Substitutions in a minibinder against a Nocardia TetR/AcrR regulator

The target is a TetR/AcrR family transcriptional regulator from Nocardia.

Target sequence: MVKRGPYGKGIERRERILEAALHTIAERGFLATSVAELAEAVGLSQSGLLHYFGSKEELFVAVLRKRDELTVAAVPEPTPELLVQIIRRNTQVPGLIELFTHMQAAAADPRHPAHEYMRTHYELGTAGFAELIRGMQRAGTVPANVDPEVMATAFMALSDGLQSRWLIDPSLDMAFHLHQFWTQYTGMPFPSA

Starting binder: MTDAERLARALDRMSLWSIKQLLDIAEDYFAEVGTPRARAMYEQVKAEYRRRAREAARERGLR

The structures here are computed, and every effect on binding is a prediction drawn from them, not a measurement.

Step 1. What does D3R, in the binder's first helix, do?

Prediction: The modelled interaction gets stronger. D3 has no steady target contact, whereas R3 rests against target P76 and forms a salt bridge with E77. A long, positive side chain plausibly suits this acidic spot. Binder W17 also gains a hydrogen bond to target H23. D3R is kept.

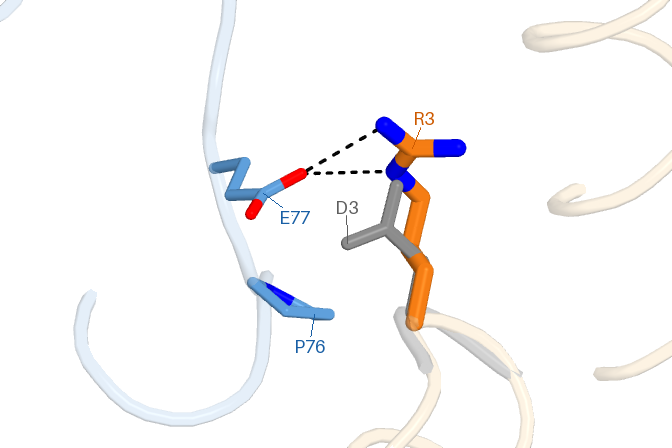
D3R near target P76 and E77, with the old binder laid onto the new pose, the old side chain gray, the new one orange and target residues blue. Only one of the repeated predictions is pictured each time, with dashes for its possible hydrogen bonds; the description keeps to bonds found in a majority of the models.

Step 2. How do S15Y, in the binder's loop before helix 2, and E32S, within that helix, fare together?

Prediction: They rank far lower, with no reliable binding pose, and are dropped. S15 hydrogen-bonds to target E19, while E32 lies near the like-charged target E81. Tyrosine may be too bulky to replace serine, though the two effects cannot be separated.

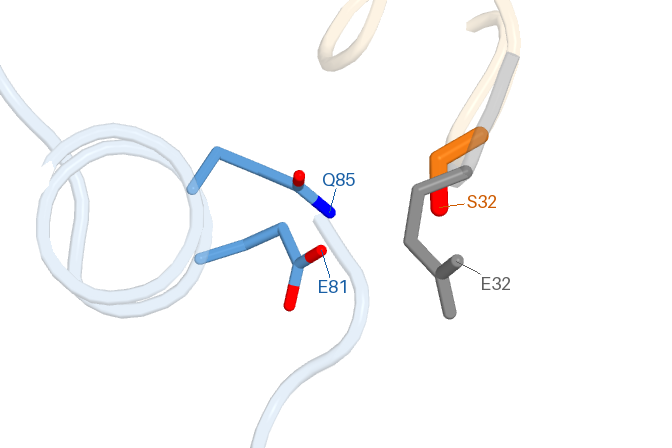
E32S beside target E81 and Q85.

Step 3. What about S18T in helix 2 with R37Y in helix 3?

Prediction: The pair comes out far behind and is discarded. S18 hydrogen-bonds to target E19, and R37 to the backbone of target E77. The variant cannot be placed with confidence, so whether threonine's extra methyl group or tyrosine's ring is responsible remains open.

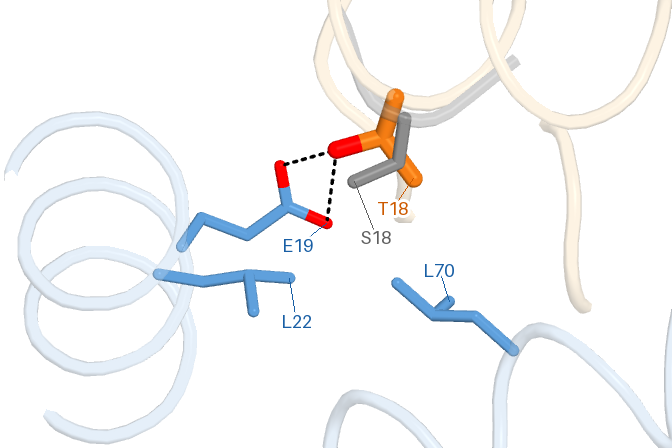
S18T with target E19, L22 and L70.

Step 4. What follows from M41F in helix 3?

Prediction: Affinity is predicted to increase, and M41F is carried forward. Both side chains lie against target L82, and binder M14 loses its contact with target L70, so the contacts alone do not explain the gain. The broad, rigid ring may fill this nonpolar site better.

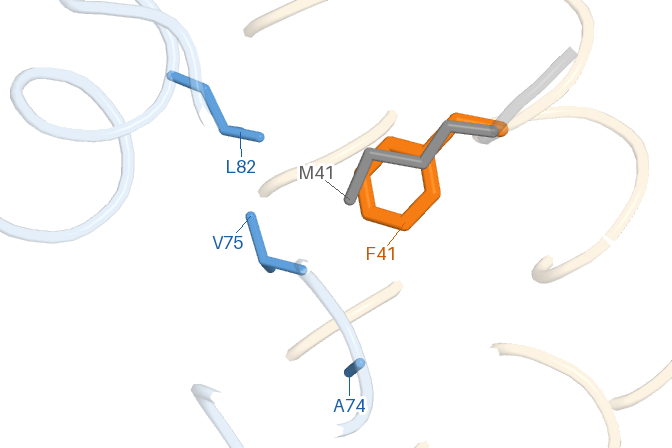
M41F among target A74, V75 and L82.

Step 5. Does Q21D, in helix 2, change the picture?

Prediction: The ranking is about the same. Q21 only grazes target V93, while D21 forms a salt bridge with target R67. The cost of taking a charge out of water, or repulsion from binder D24 and D28, may offset that bridge. Q21 stays.

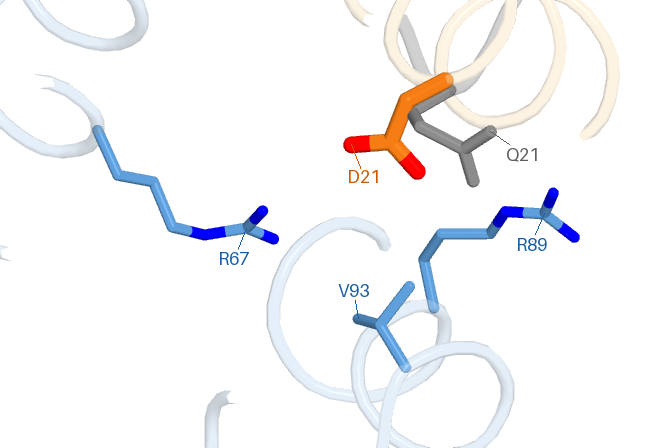
Q21D with target R67, R89 and V93.

Step 6. What is the effect of W17Q, early in helix 2?

Prediction: It is expected to hurt greatly. W17 lies across target L22, H23, A26 and V93 and hydrogen-bonds to H23; with glutamine, no dependable pose emerges. A smaller, polar side chain probably cannot cover this largely nonpolar patch. W17 is retained.

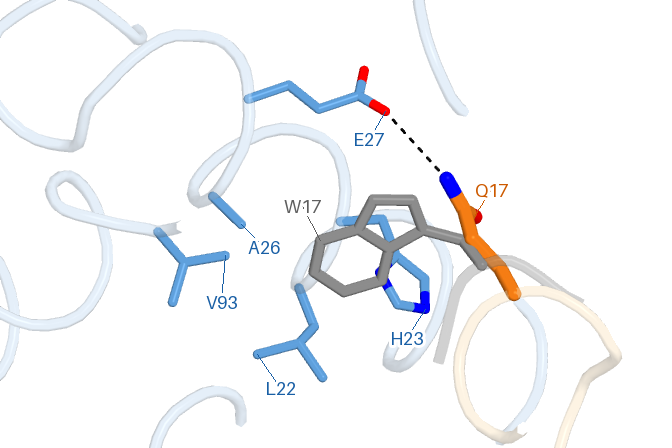
W17Q facing target L22, H23, A26 and V93.

Step 7. How does I25D, midway along helix 2, compare with the best design so far?

Prediction: It ranks far lower and is rejected. I25 nestles against target I86 and R89, whereas the aspartate variant has no convincing placement. Although an acid could pair with arginine, losing the nonpolar packing appears to matter more.

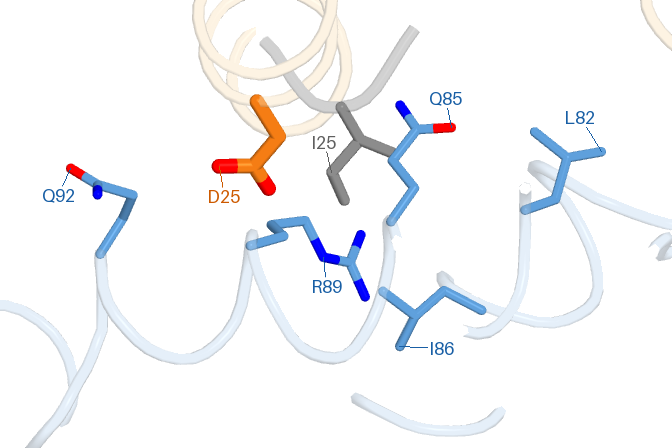
I25D near target L82, Q85, I86 and R89.

Step 8. And I25A at the same position?

Prediction: The modelled interaction gets much weaker, and the pose is again uncertain. Alanine is uncharged and favors helices, which suggests that the site needs enough hydrophobic bulk to reach target I86 and R89. I25 stays.

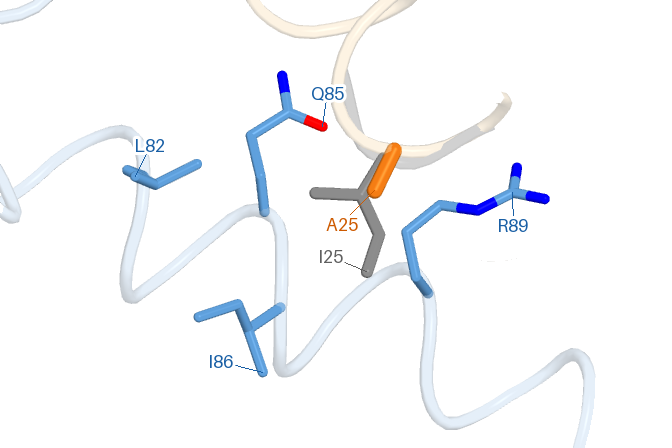
I25A near target L82, Q85, I86 and R89.

Step 9. What happens with S18M and D28G, both in helix 2?

Prediction: The pair comes out roughly level and is not adopted. M18 trades serine's hydrogen bond to target E19 for packing against target L22 and L70. G28 gives up a salt bridge with target R89 and just brushes Q85, while binder Q21 gains a hydrogen bond to R89. Gains and losses may cancel.

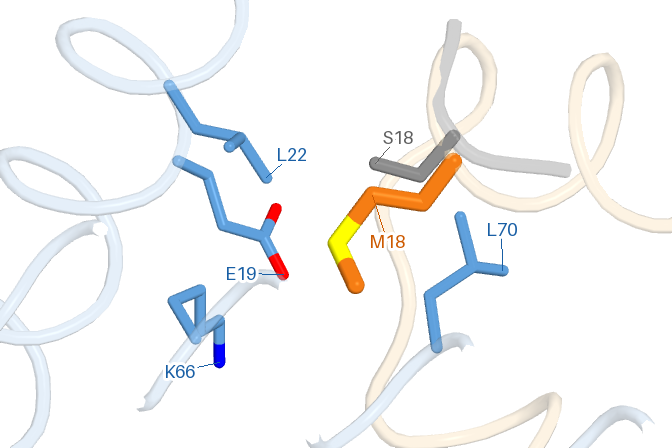
S18M with target E19, L22, K66 and L70.

Step 10. Where does F41I, in helix 3, leave the design?

Prediction: Far behind, so F41 remains. The ring's contact with target L82 gives way to an isoleucine contact with P76, and the pose shifts. Some new packing appears, but binder R6 loses target P76 and E77, and binder L7 loses target A74. Hydrophobicity alone seems insufficient here; reach and shape probably count.

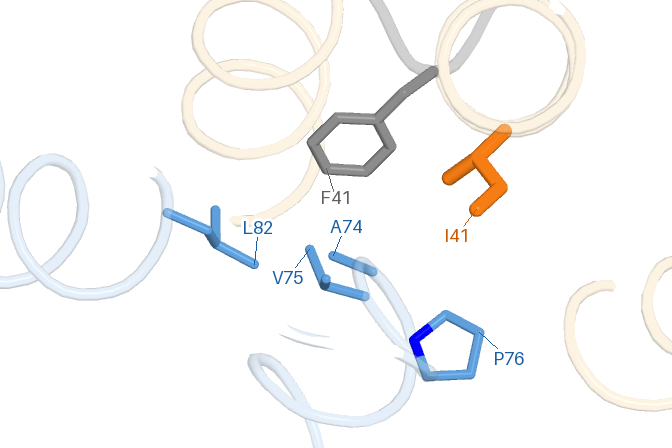
F41I among target A74, V75, P76 and L82.

Step 11. What does W17E do in helix 2?

Prediction: Predicted affinity decreases sharply, and the substitution is dropped. No trustworthy pose replaces the one with tryptophan on target L22, H23, A26 and V93. As with glutamine, loss of the large aromatic surface is the likely cause.

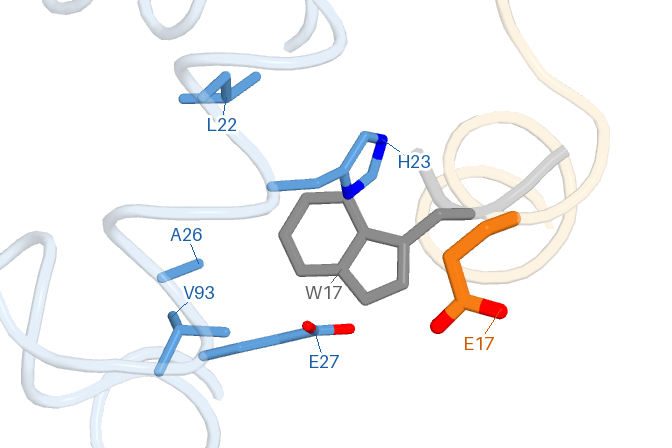
W17E facing target L22, H23, A26 and V93.

Step 12. How does L22I fare alongside D28G in helix 2?

Prediction: The pair ranks higher, and both are kept. Binder I22 touches target A74 as leucine does, G28 again gives up the bridge to target R89, and binder M14 regains target L70. Binder R6 and A10 lose contacts. These changes offer no clear explanation, and neither substitution can be credited alone.

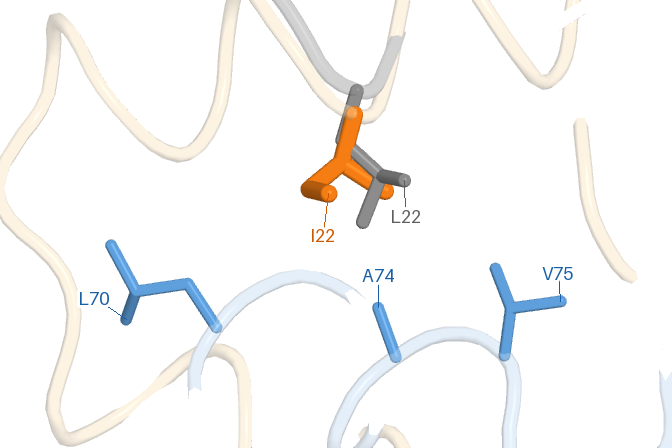
Binder L22I beside target L70, A74 and V75.

Step 13. What does Q21D do in this version of helix 2?

Prediction: It is expected to help, and it is carried forward. Q21 now hydrogen-bonds to target R89; D21 lies against that arginine and forms salt bridges with both it and target R67. In step 5 it bridges only R67. Removing binder D28 may have freed R89 for a new partner, although L22I also distinguishes the two backgrounds.

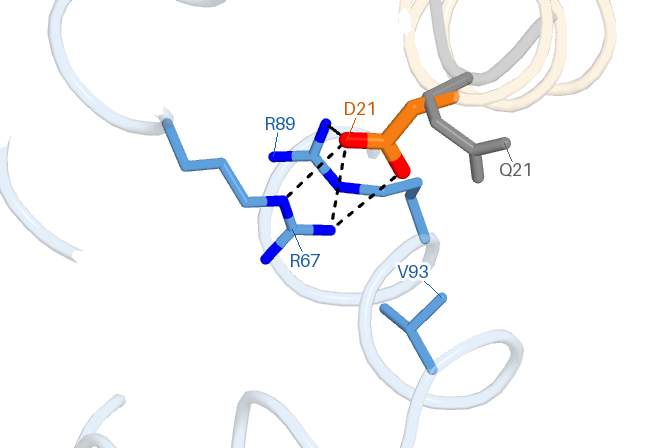
Q21D with target R67, R89 and V93.

Step 14. What comes of S15I in the loop?

Prediction: The design falls far behind, with no credible pose, so S15 stays. Serine hydrogen-bonds to target E19 through both backbone and side chain. Isoleucine lacks the hydroxyl, and its branched bulk may crowd this close polar contact.

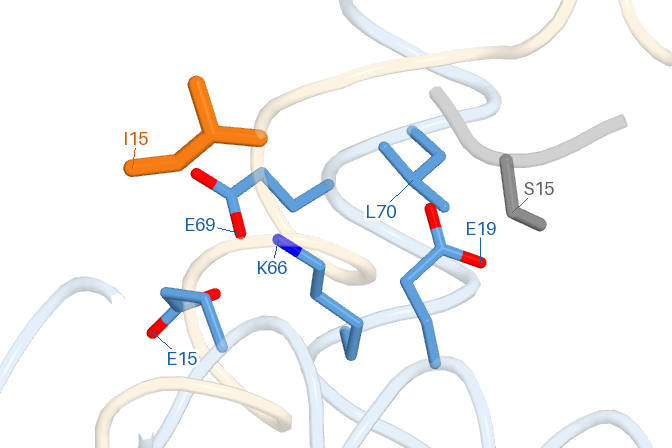
S15I near target E15, E19, K66 and L70, with the variant laid onto the earlier design's pose.

Step 15. How does D21E, in helix 2, compare?

Prediction: The modelled interaction gets weaker, and D21 is retained. Glutamate keeps both bridges to target R67 and R89, so charge pairing does not explain the drop. Its extra length may fit less well: despite new polar contacts elsewhere, binder Y29 loses packing with target A193, and binder F41 with target V75.

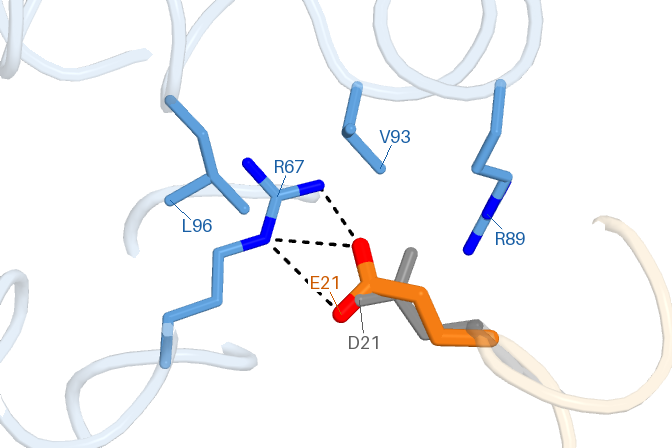
D21E with target R67, R89, V93 and L96.

Step 16. What results from R6Q in helix 1 plus F41A in helix 3?

Prediction: Predicted affinity decreases greatly, and neither is kept. R6 only skims target P76, and Q6 has no lasting contact. A41 touches P76 in place of the ring's contacts with target V75 and L82. Step 10 makes the missing ring the likelier cause, though this pair does not isolate it.

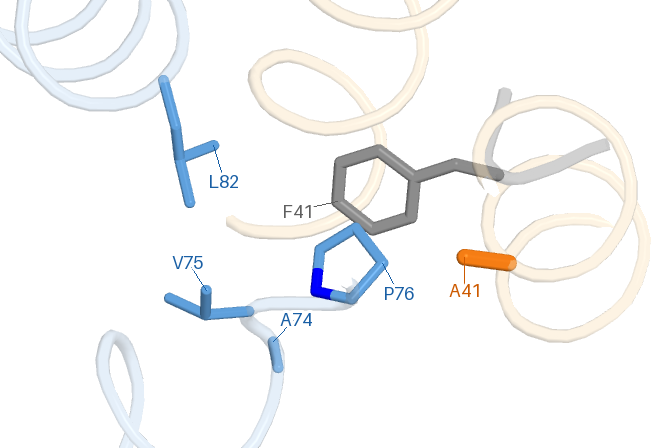
F41A among target A74, V75, P76 and L82.

Step 17. What about S15K in the loop with D24T in helix 2?

Prediction: The pair ranks far lower and is set aside. S15 bonds to target E19 and D24 leans on target R89, but the variant cannot be positioned reliably. The result fits the other bulky replacements of S15, although D24T may contribute.

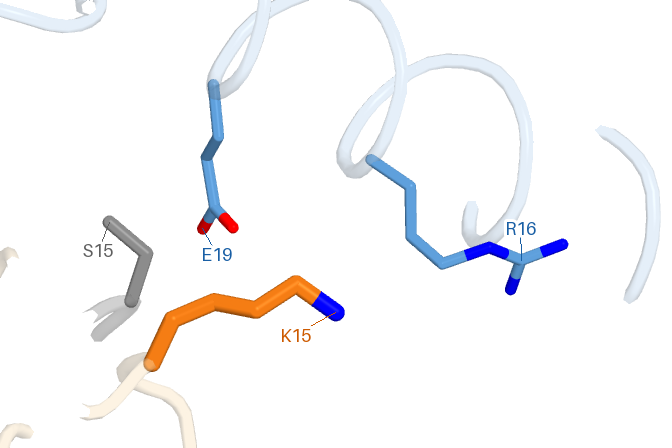
S15K near target R16 and E19.

The best design overall carries D3R, Q21D, L22I, D28G and M41F. It comes out far ahead of the start in the prediction, with a confidently modelled interface.

Final binder: MTRAERLARALDRMSLWSIKDILDIAEGYFAEVGTPRARAFYEQVKAEYRRRAREAARERGLR

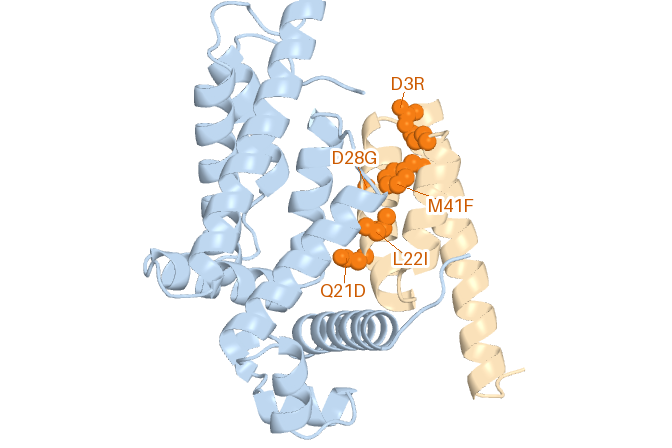
The final complex, with the target pale blue, the binder pale orange and side chains that differ from the start as orange spheres.

Against this target, the predictions favor substantial nonpolar side chains at three binder positions: tryptophan at 17 over target L22, H23, A26 and V93, isoleucine at 25 against Q85, I86 and R89, and phenylalanine at 41 on V75 and L82. They also favor a small hydrogen-bonding serine at 15 for target E19, and a short acid at 21 between target R67 and R89, whose benefit appears with binder I22 and G28 present. Arginine at 3 is favored over aspartate, though its bridge to target E77 does not persist in the final interface.

The changes to avoid, by these predictions, are smaller polar residues at 17, small or acidic ones at 25, shorter side chains at 41, bulk at 15 and a longer acid at 21.